A glutamate sits on a loop between two helices of a site-specific integrase from Brevibacillus, offering a negative charge to any binder that comes near. That loop and its flanking helices are the site for an antibody Fv, made of heavy-chain (HC) and light-chain (LC) variable domains. Every structure and outcome here comes from computer prediction, and none from a laboratory measurement.

The target, possibly one domain of the full protein: MNPIAEFEQYLVENGTAPKTIESYVGDVKGFCVYLEGMGVEQPTDLKRFYVSSYKSHLTENKYAVATINKKINSLQAFNCS

The starting antibody: VH: QVQLVQSGAEVKKPGSSVKVSCKASGGKLFFQRISWVRQAPGQGLEWMGWILKLEDTTNYAQKFQGRVIITADESSNTAYMELNSLKSEDTAVYYCAKRAPSSGKPKPDPYGQDFAIWGQGTMVTVSS VL: DIVLTQTPLSLPVSLGDQASISCRSSQSLLHSNGNTYLHWYLQKPGQSPKLLIYKVSNRFSGVPDRFSGSGSGTDFTLKISRVEAEDLGVYFCSQSSESFPLTFGAGTKLELK

Predicted structure:
Amino acid sequence: MNPIAEFEQYLVENGTAPKTIESYVGDVKGFCVYLEGMGVEQPTDLKRFYVSSYKSHLTENKYAVATINKKINSLQAFNCS
Amino acid sequence: QVQLVQSGAEVKKPGSSVKVSCKASGGKLFFQRISWVRQAPGQGLEWMGWILKLEDTTNYAQKFQGRVIITADESSNTAYMELNSLKSEDTAVYYCAKRAPSSGKPKPDPYGQDFAIWGQGTMVTVSS
Amino acid sequence: DIVLTQTPLSLPVSLGDQASISCRSSQSLLHSNGNTYLHWYLQKPGQSPKLLIYKVSNRFSGVPDRFSGSGSGTDFTLKISRVEAEDLGVYFCSQSSESFPLTFGAGTKLELK
Repeated sequence: MNPIAEFEQYLVENGTAPKTIESYVGDVKGFCVYLEGMGVEQPTDLKRFYVSSYKSHLTENKYAVATINKKINSLQAFNCS
Repeated sequence: QVQLVQSGAEVKKPGSSVKVSCKASGGKLFFQRISWVRQAPGQGLEWMGWILKLEDTTNYAQKFQGRVIITADESSNTAYMELNSLKSEDTAVYYCAKRAPSSGKPKPDPYGQDFAIWGQGTMVTVSS
Repeated sequence: DIVLTQTPLSLPVSLGDQASISCRSSQSLLHSNGNTYLHWYLQKPGQSPKLLIYKVSNRFSGVPDRFSGSGSGTDFTLKISRVEAEDLGVYFCSQSSESFPLTFGAGTKLELK
């Protein structure tokens, strides 16, 4: 089972609402897509440098601060699972 | 480091189908965009399409739309390219490939397809 | 489809020569993000292609500095300052711009005179 599927299952088992699961999983997928594009082969090894790089990328692409913060929160939840 | 190993050579008759496999090691294929590229004997390279299983998306070159099916099996860490209604002009070496790892690129960027990791190639011969 | 035209198709050289290979695109390869996704590969007989240069001028890891890439828009050049025996083979340019499909040049065979 891939780490994103494991995270999703963890959220289900902890009683997380379906819409919240969708939101968290979607944000983690977006991060992994970005890292794949950057040539990162093991994107689930969350390093501070990767998260900082992604945050800068979102800023450069004009995402709202609230959206960026929400995406970073999803990555924090993934890291703690 | 991701490595790609392909299935062996195949000989096919016109009108049949072929399914070439591409097994990844050193990383989970689920996270990797895998392209398929072919090369007819003595000729150049032709991109066929890609899959990114993470997004459950595929993209096919218009030329192959309707004849090619690119899939990935997460449990076996293997991508597949199936080409249907084979013709003699489909005789080629078929490669799977992925973008260069970040460790090899001083200036990485998320939008290019600079293929540094290739399978060894699978010869498919279509003859009557 | 974006057509990449390579010239020459065959380039006979002596070892130690300078070599220059051209790739011309049917339309600008400048991406909306300001980058140009034009790449160069070397393929030796019986082998898979090997990445040399990505995004016009950036050498991939392990590629000798005798290889250099340049160009912009529609016109691109790969130069080899002093050809060595290991450099012989077929060179391809490729593009991975905003348009599908990804395309390759027809190749330039670098061979001994």

Numbering is sequential along each chain and follows no antibody scheme. Antibody residues carry HC or LC, and residues without a prefix belong to the target.

The glutamate is Glu41, which starts out in a salt bridge with HC Lys98. Nearby, Glu36 pairs with HC Arg33 and HC Arg99, while HC Phe31 rests against Pro3, Cys32, Pro43 and Thr44. Each round edits the incumbent, the best design so far, and is compared with it.

Round 1 makes HC Phe30→Tyr in CDR-H1 and HC Arg99→Lys in CDR-H3, and computed binding goes up. The tyrosine lies against Asn2, as the phenylalanine did. The lysine keeps the arginine's contact and backbone hydrogen bond with Gly37 but lets go of Glu36, so this second salt bridge to Glu36 appears dispensable. The contacts do not explain the gain. Both edits enter the incumbent.

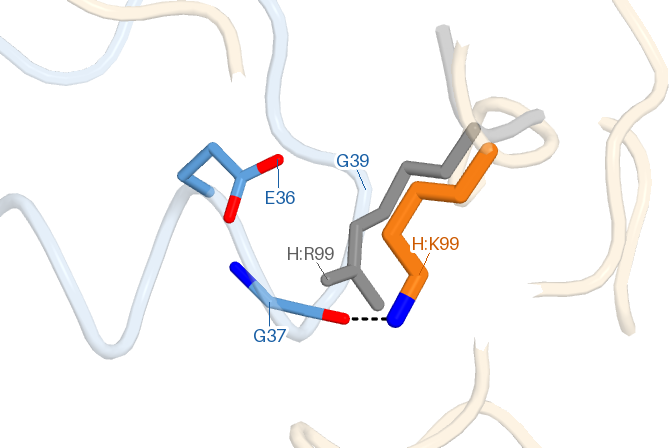
HC Arg99→Lys near Glu36, Gly37 and Gly39, with the old side chain gray, the new one orange and target residues blue. Only one of the repeated predictions is pictured each time, with dashes for its possible hydrogen bonds; the discussion ignores those that don't recur across predictions.

Round 2 combines HC Arg33→Ala, HC Glu55→Gln and HC Asp109→Ser, one in each heavy-chain CDR, and yields a poorer predicted binder. The alanine keeps the backbone hydrogen bond to Glu36 but has no charge for the salt bridge. HC Gln55 still meets Val33, and HC Ser109 remains marginal. Leaving Glu36 unpaired is a plausible cost, though HC Tyr111 also slips off His57.

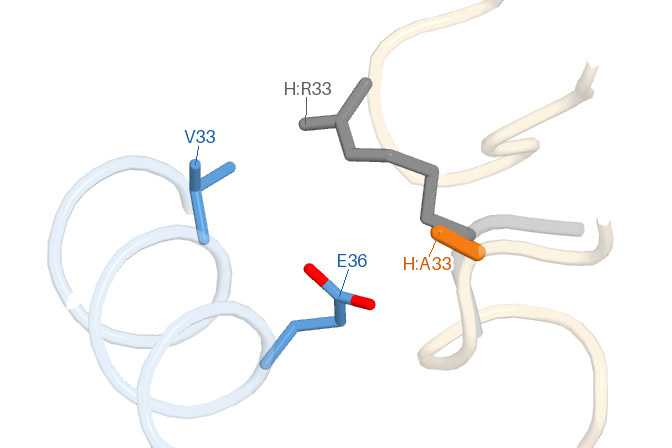
HC Arg33→Ala beside Val33 and Glu36.

In round 3, HC Lys98→Asp and HC Ile117→Thr, at opposite ends of CDR-H3, send computed binding sharply down. The salt bridge to Glu41 disappears, as does the isoleucine's faint touch on the same residue. Replacing a positive charge with a negative one beside a glutamate probably does most of the harm.

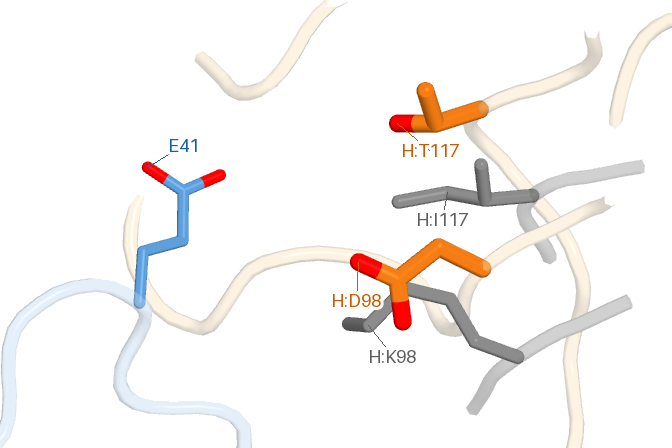
HC Lys98→Asp and HC Ile117→Thr with Glu41.

Round 4 tries HC Pro108→Asp and HC Asp109→Glu in CDR-H3, giving a much poorer predicted binder. The proline lay against Met38, whereas the aspartate finds no lasting partner, and HC Glu109 only grazes the target, like its predecessor. HC Pro110 also leaves Gly37. The proline may have supplied both a nonpolar surface and stiffness for this long loop.

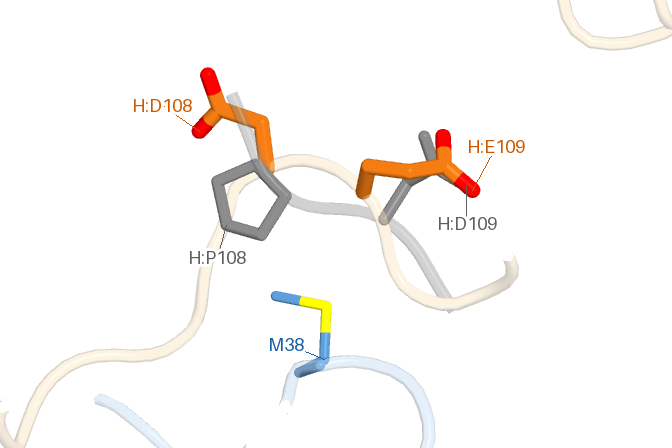
HC Pro108→Asp and HC Asp109→Glu with Met38.

With HC Arg33→Asn and HC Ala100→Tyr in round 5, computed binding falls steeply. The model cannot place the antibody with any certainty, so there are no new contacts to read. Asparagine cannot replace the arginine's charge at Glu36, and tyrosine may be too bulky where alanine just brushed Gly39.

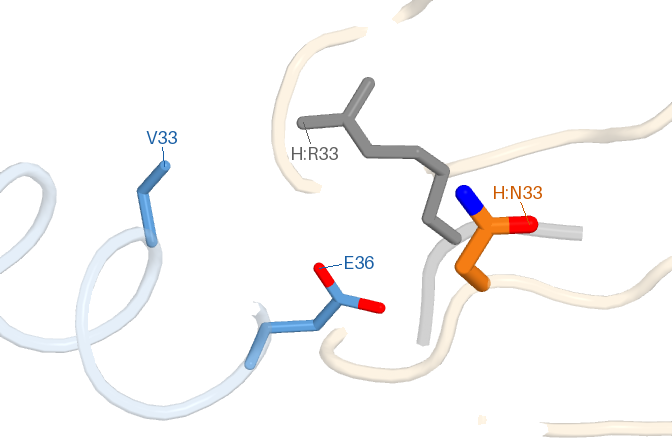
HC Arg33→Asn beside Val33 and Glu36.

Round 6 brings HC Phe31→Leu, HC Ala100→Leu and HC Pro101→Asp, and the result is a far poorer predicted binder. Its position on the target is again uncertain. In the incumbent, the phenylalanine fills a largely nonpolar patch of Pro3, Ile4, Cys32, Pro43 and Thr44, and the proline sits against Glu41. A smaller side chain in the patch, extra bulk by Gly39 or an acid near Glu41 could each be responsible.

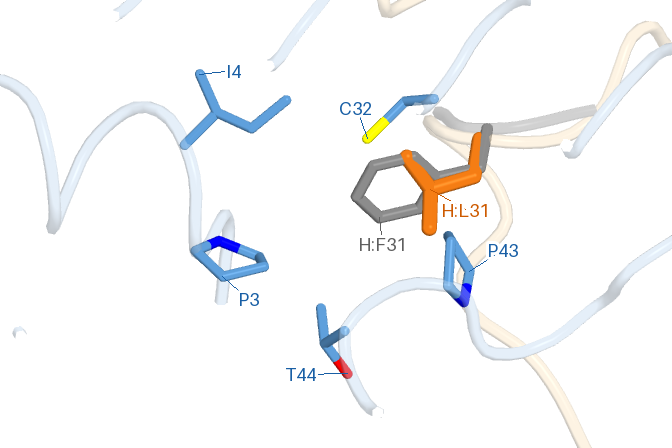
HC Phe31→Leu among Pro3, Ile4, Cys32, Pro43 and Thr44.

Round 7 edits neighbours in CDR-H1, HC Tyr30→Asn and HC Phe31→Trp, and computed binding goes down a long way. The asparagine hardly reaches Asn2. The tryptophan retains most of the patch but loses Cys32, which suggests that the larger ring sits differently. Either change might account for the drop.

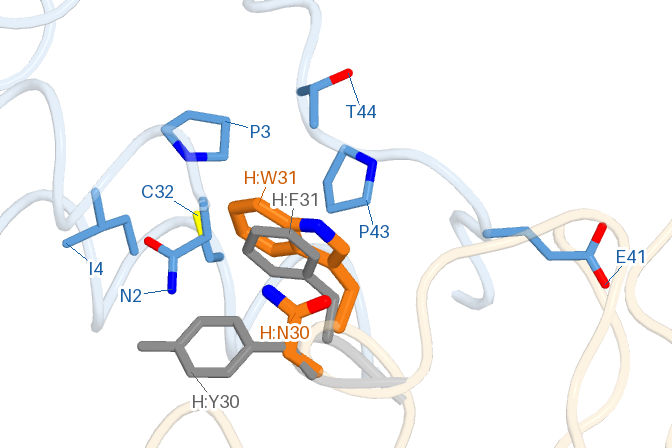
HC Tyr30→Asn and HC Phe31→Trp with Asn2, Pro3, Ile4, Cys32, Pro43 and Thr44.

HC Gly26→Gln and HC Tyr30→Ser, both in CDR-H1, make round 8 a poorer predicted binder. The glycine's backbone hydrogen bond to Gln42 is gone, and the short serine no longer holds Asn2. The framework residue HC Val2 also parts from Glu41. Glycine permits backbone shapes that other residues resist, so replacing it may disturb this edge of the interface.

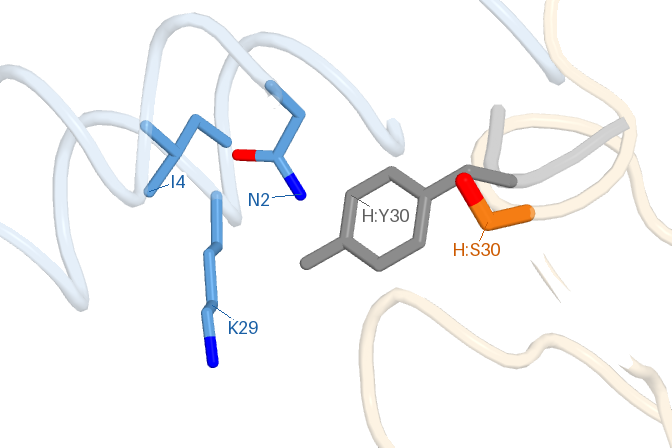
HC Tyr30→Ser near Asn2, Ile4 and Lys29.

Round 9 pairs HC Tyr30→Trp with HC Leu52→Asn in CDR-H2, and computed binding drops heavily. The tryptophan spreads beyond Asn2 onto Pro3, Ile4 and Pro43, while HC Phe31 leaves Thr44 and picks up Leu35, Glu36 and Val40. HC Arg33 loses its backbone bond to Glu36, and the asparagine gives up the leucine's light touch on Val33. The big ring may be crowding its neighbour, a reminder that wider contact need not mean a better fit.

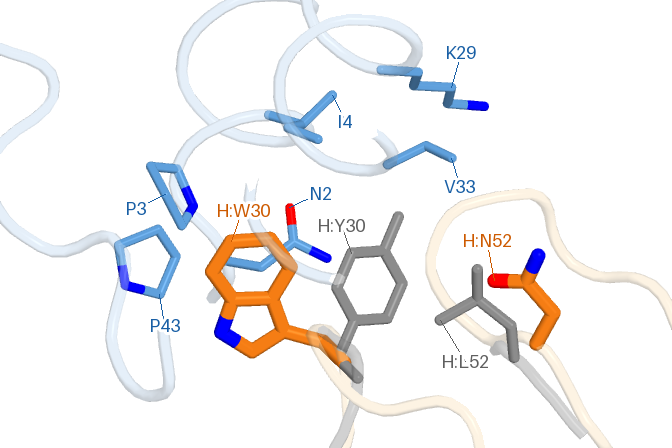
HC Tyr30→Trp and HC Leu52→Asn with Asn2, Pro3, Ile4, Val33 and Pro43.

Round 10, with HC Phe31→Pro and HC Lys99→Gln, produces a much poorer predicted binder. No reliable arrangement of the complex emerges. Proline lacks the phenyl ring's reach into the nonpolar patch and constrains the backbone, while glutamine removes the charge from a side chain that bonded to Gly37.

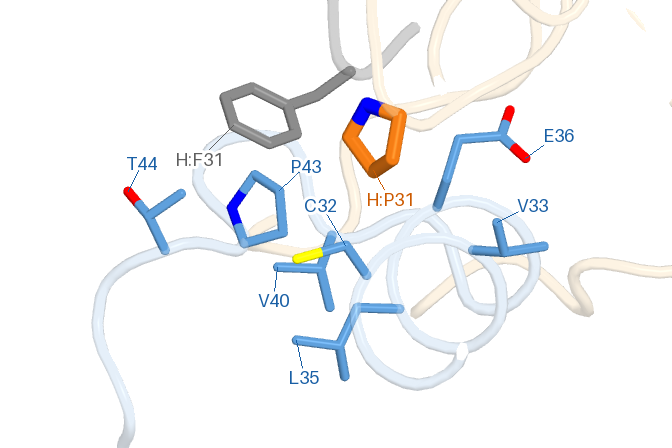
HC Phe31→Pro, laid onto the incumbent's pose, with Cys32, Pro43 and Thr44.

In round 11 the edits are HC Leu54→Glu and HC Lys99→Arg, and computed binding plunges. The docking is too uncertain to interpret. Since the starting design accommodated arginine here, suspicion falls on the glutamate. It puts a charge where leucine covered Lys29, Cys32 and Val33, a surface that seems to prefer hydrocarbon despite the lysine.

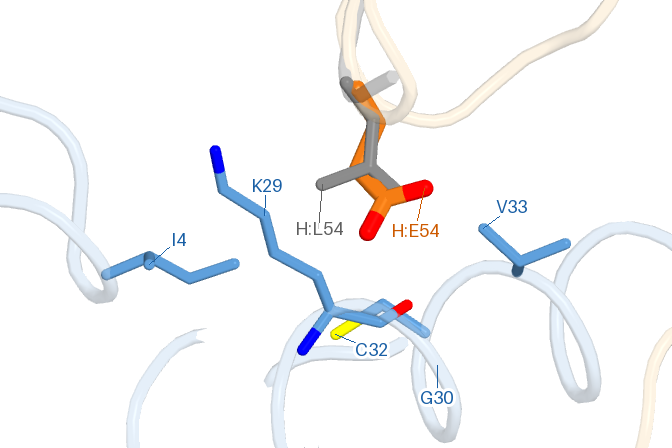
HC Leu54→Glu, laid onto the incumbent's pose, with Lys29, Cys32 and Val33.

Round 12 introduces HC Gly27→Gln, HC Pro101→Leu and HC Tyr111→His, for a far poorer predicted binder. The glutamine reaches Glu41, where the glycine only skimmed Gln42. The leucine trades the proline's contact with Glu41 for Met38 and a backbone bond to Gly39, which HC Ser102 loses. The histidine fails to hold His57 as the tyrosine did. CDR-H3 seems to have shifted, but no single edit can be blamed.

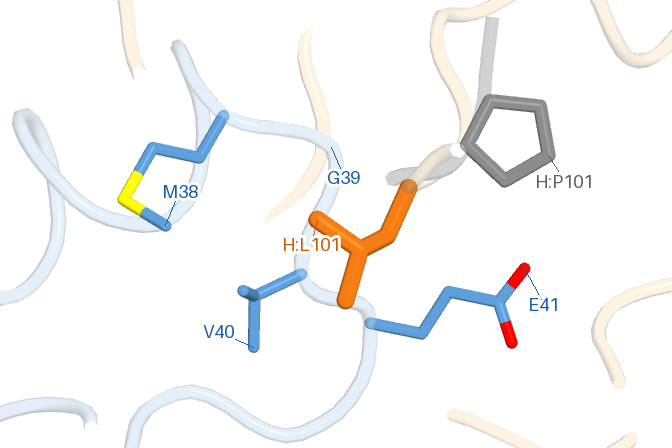
HC Pro101→Leu along Met38, Gly39, Val40 and Glu41.

Round 13 makes HC Pro101→Asn and HC Ser102→Val, and computed binding is essentially unchanged. The asparagine stays against Glu41 and adds a hydrogen bond to it. The valine keeps the serine's backbone bond to Gly39 while extending to Met38 and Val40. Proline is evidently replaceable here, but the added contacts bring no clear gain, and the incumbent stays.

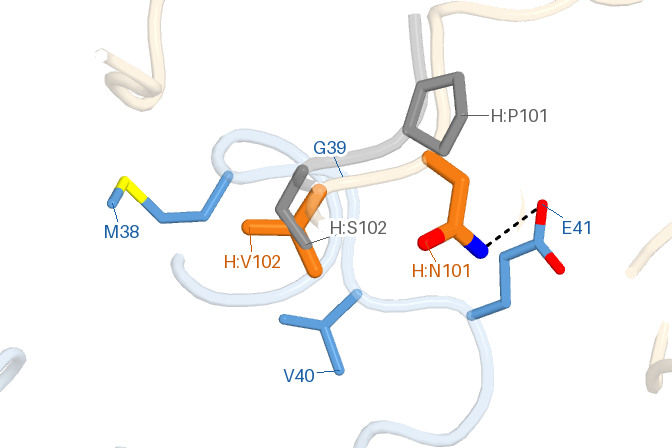
HC Pro101→Asn and HC Ser102→Val along Met38, Gly39, Val40 and Glu41.

Round 14 combines HC Asp114→Gln and HC Ile117→Asn in CDR-H3 with LC Ser97→Leu in CDR-L3, and gives a better predicted binder. Where the isoleucine merely grazed Glu41, the asparagine's amide donates a hydrogen bond. HC Gln32 gains a bond to the Val40 backbone, while HC Ser102 releases Gly39. The other edited positions have no steady hold on the target before or after, although removing an acid may help near these glutamates. The new bond to Glu41 is an appealing but unproven explanation, and all three edits carry forward.

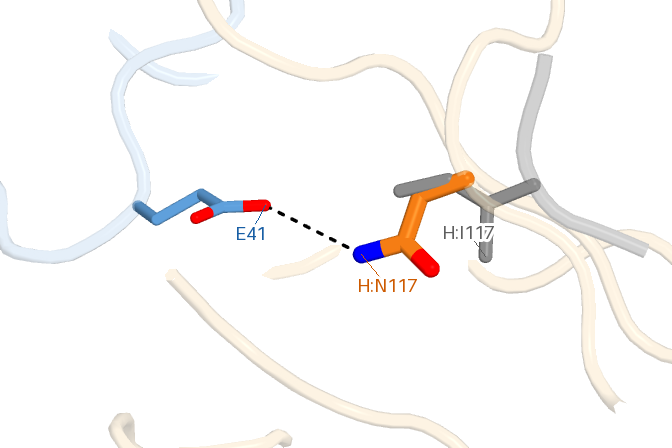
HC Ile117→Asn beside Glu41.

With HC Phe31→Arg and HC Tyr111→Phe in round 15, computed binding goes far down. The model finds no placement it can trust. The edit facing His57 removes only a hydroxyl, so the likelier cause is the arginine, which brings a charge into the nonpolar patch.

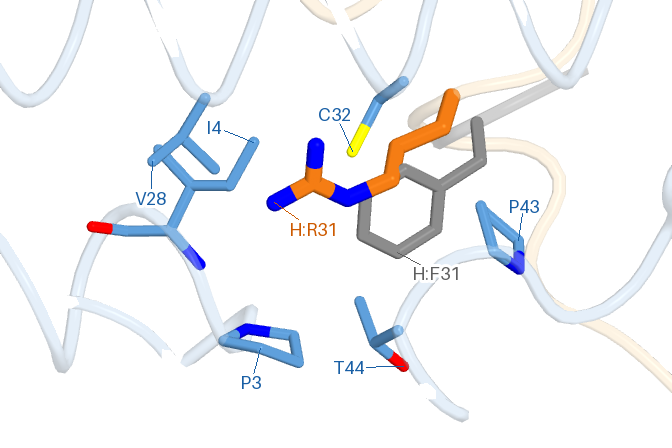
HC Phe31→Arg, laid onto the incumbent's pose, with Pro3, Ile4, Cys32, Pro43 and Thr44.

Round 16 tries HC Gly26→Arg, HC Leu54→Met and HC Asp109→Thr, and the design is a much poorer predicted binder. The arginine forms a salt bridge to Glu41, and the threonine gains a backbone bond to Gly37. However, the glycine's bond to Gln42 goes, HC Val2 again leaves Glu41, and HC Gln32 loses its bond to Val40. The methionine keeps Cys32 and Val33 but misses Lys29. The new pairings apparently cannot repay these losses.

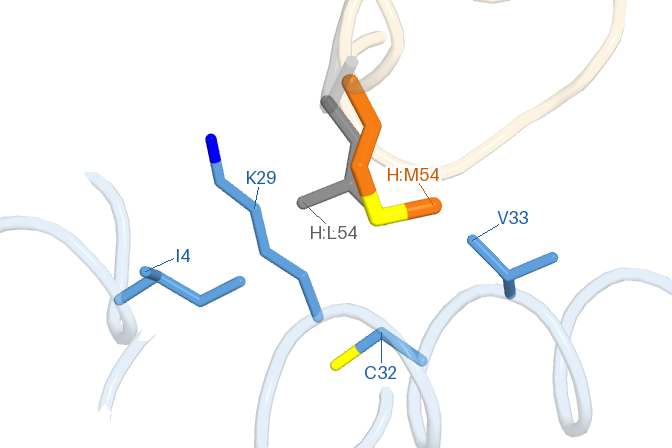
HC Leu54→Met near Ile4, Lys29, Cys32 and Val33.

In round 17, HC Leu54→Ile and HC Thr58→Ile, both in CDR-H2, take computed binding up. HC Ile54 keeps Lys29 and exchanges Cys32 and Val33 for Ile4, while HC Leu52 settles against Val33 and HC Lys28 meets Asn2. Branching closer to the backbone may suit this surface, though HC Ile58, which like the threonine makes no stable contact, could contribute indirectly. The incumbent takes both edits.

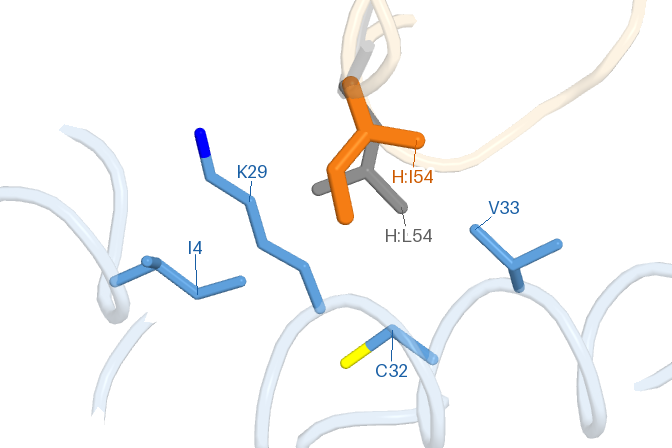
HC Leu54→Ile near Ile4, Lys29, Cys32 and Val33.

Round 18 makes HC Gly27→Lys and HC Pro110→Ala, and computed binding falls sharply. The lysine presses closer to Gln42 than the glycine did, but HC Gly26 loses its bond there. The alanine abandons the proline's contacts with Tyr34, Gly37 and His57. HC Tyr111 also leaves His57, and HC Asn117 loses its bond to Glu41, suggesting that both edited loops are unsettled.

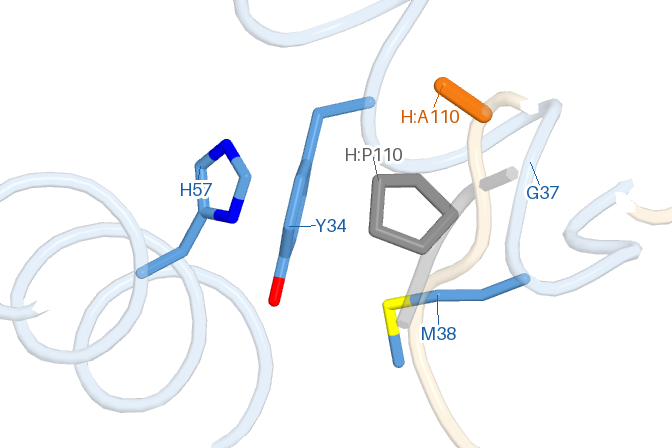
HC Pro110→Ala with Tyr34, Gly37, Met38 and His57.

The best design overall is the incumbent from round 17, a far better predicted binder than the start, with a confidently modelled interface. It carries HC Phe30→Tyr, HC Leu54→Ile, HC Thr58→Ile, HC Arg99→Lys, HC Asp114→Gln, HC Ile117→Asn and LC Ser97→Leu.

Its sequence: VH: QVQLVQSGAEVKKPGSSVKVSCKASGGKLYFQRISWVRQAPGQGLEWMGWILKIEDTINYAQKFQGRVIITADESSNTAYMELNSLKSEDTAVYYCAKKAPSSGKPKPDPYGQQFANWGQGTMVTVSS VL: DIVLTQTPLSLPVSLGDQASISCRSSQSLLHSNGNTYLHWYLQKPGQSPKLLIYKVSNRFSGVPDRFSGSGSGTDFTLKISRVEAEDLGVYFCSQSLESFPLTFGAGTKLELK

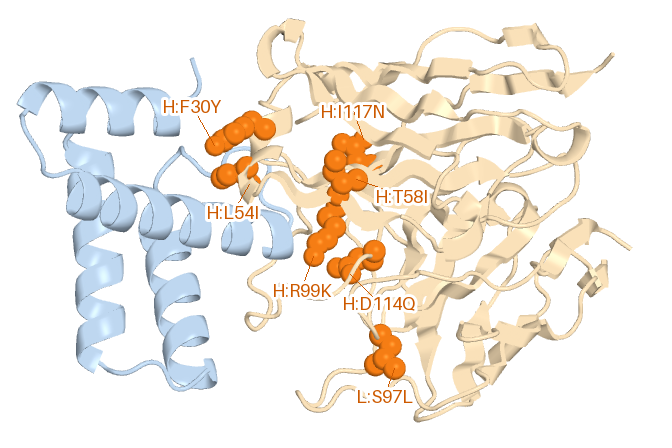
The final complex, with the target pale blue, the antibody pale orange and side chains that differ from the start as orange spheres.

Because the edits always come in groups, the preferences at single positions are inferences. The predictions favor a heavy chain that meets Glu41 with a positive charge from HC Lys98 and a neutral hydrogen-bond donor from HC Asn117, and that pairs Glu36 with HC Arg33. HC Lys99 serves at the Gly37 backbone.

On the nonpolar surfaces, they favor a close fit over sheer size: HC Phe31 in the patch around Pro3, Cys32 and Pro43, a mid-sized aromatic such as HC Tyr30 against Asn2, and a branched hydrocarbon such as HC Ile54 over Ile4 and Lys29. They also favor keeping HC Gly26 and HC Gly27 beside Gln42, and HC Pro108, HC Pro110 and HC Tyr111 along Tyr34 and His57.

The changes to avoid, by these predictions, are acids facing Glu41 or Met38, charges at HC positions 31 and 54, tryptophan at HC positions 30 and 31, and new contacts that come at the expense of the loop shapes already fitting the target.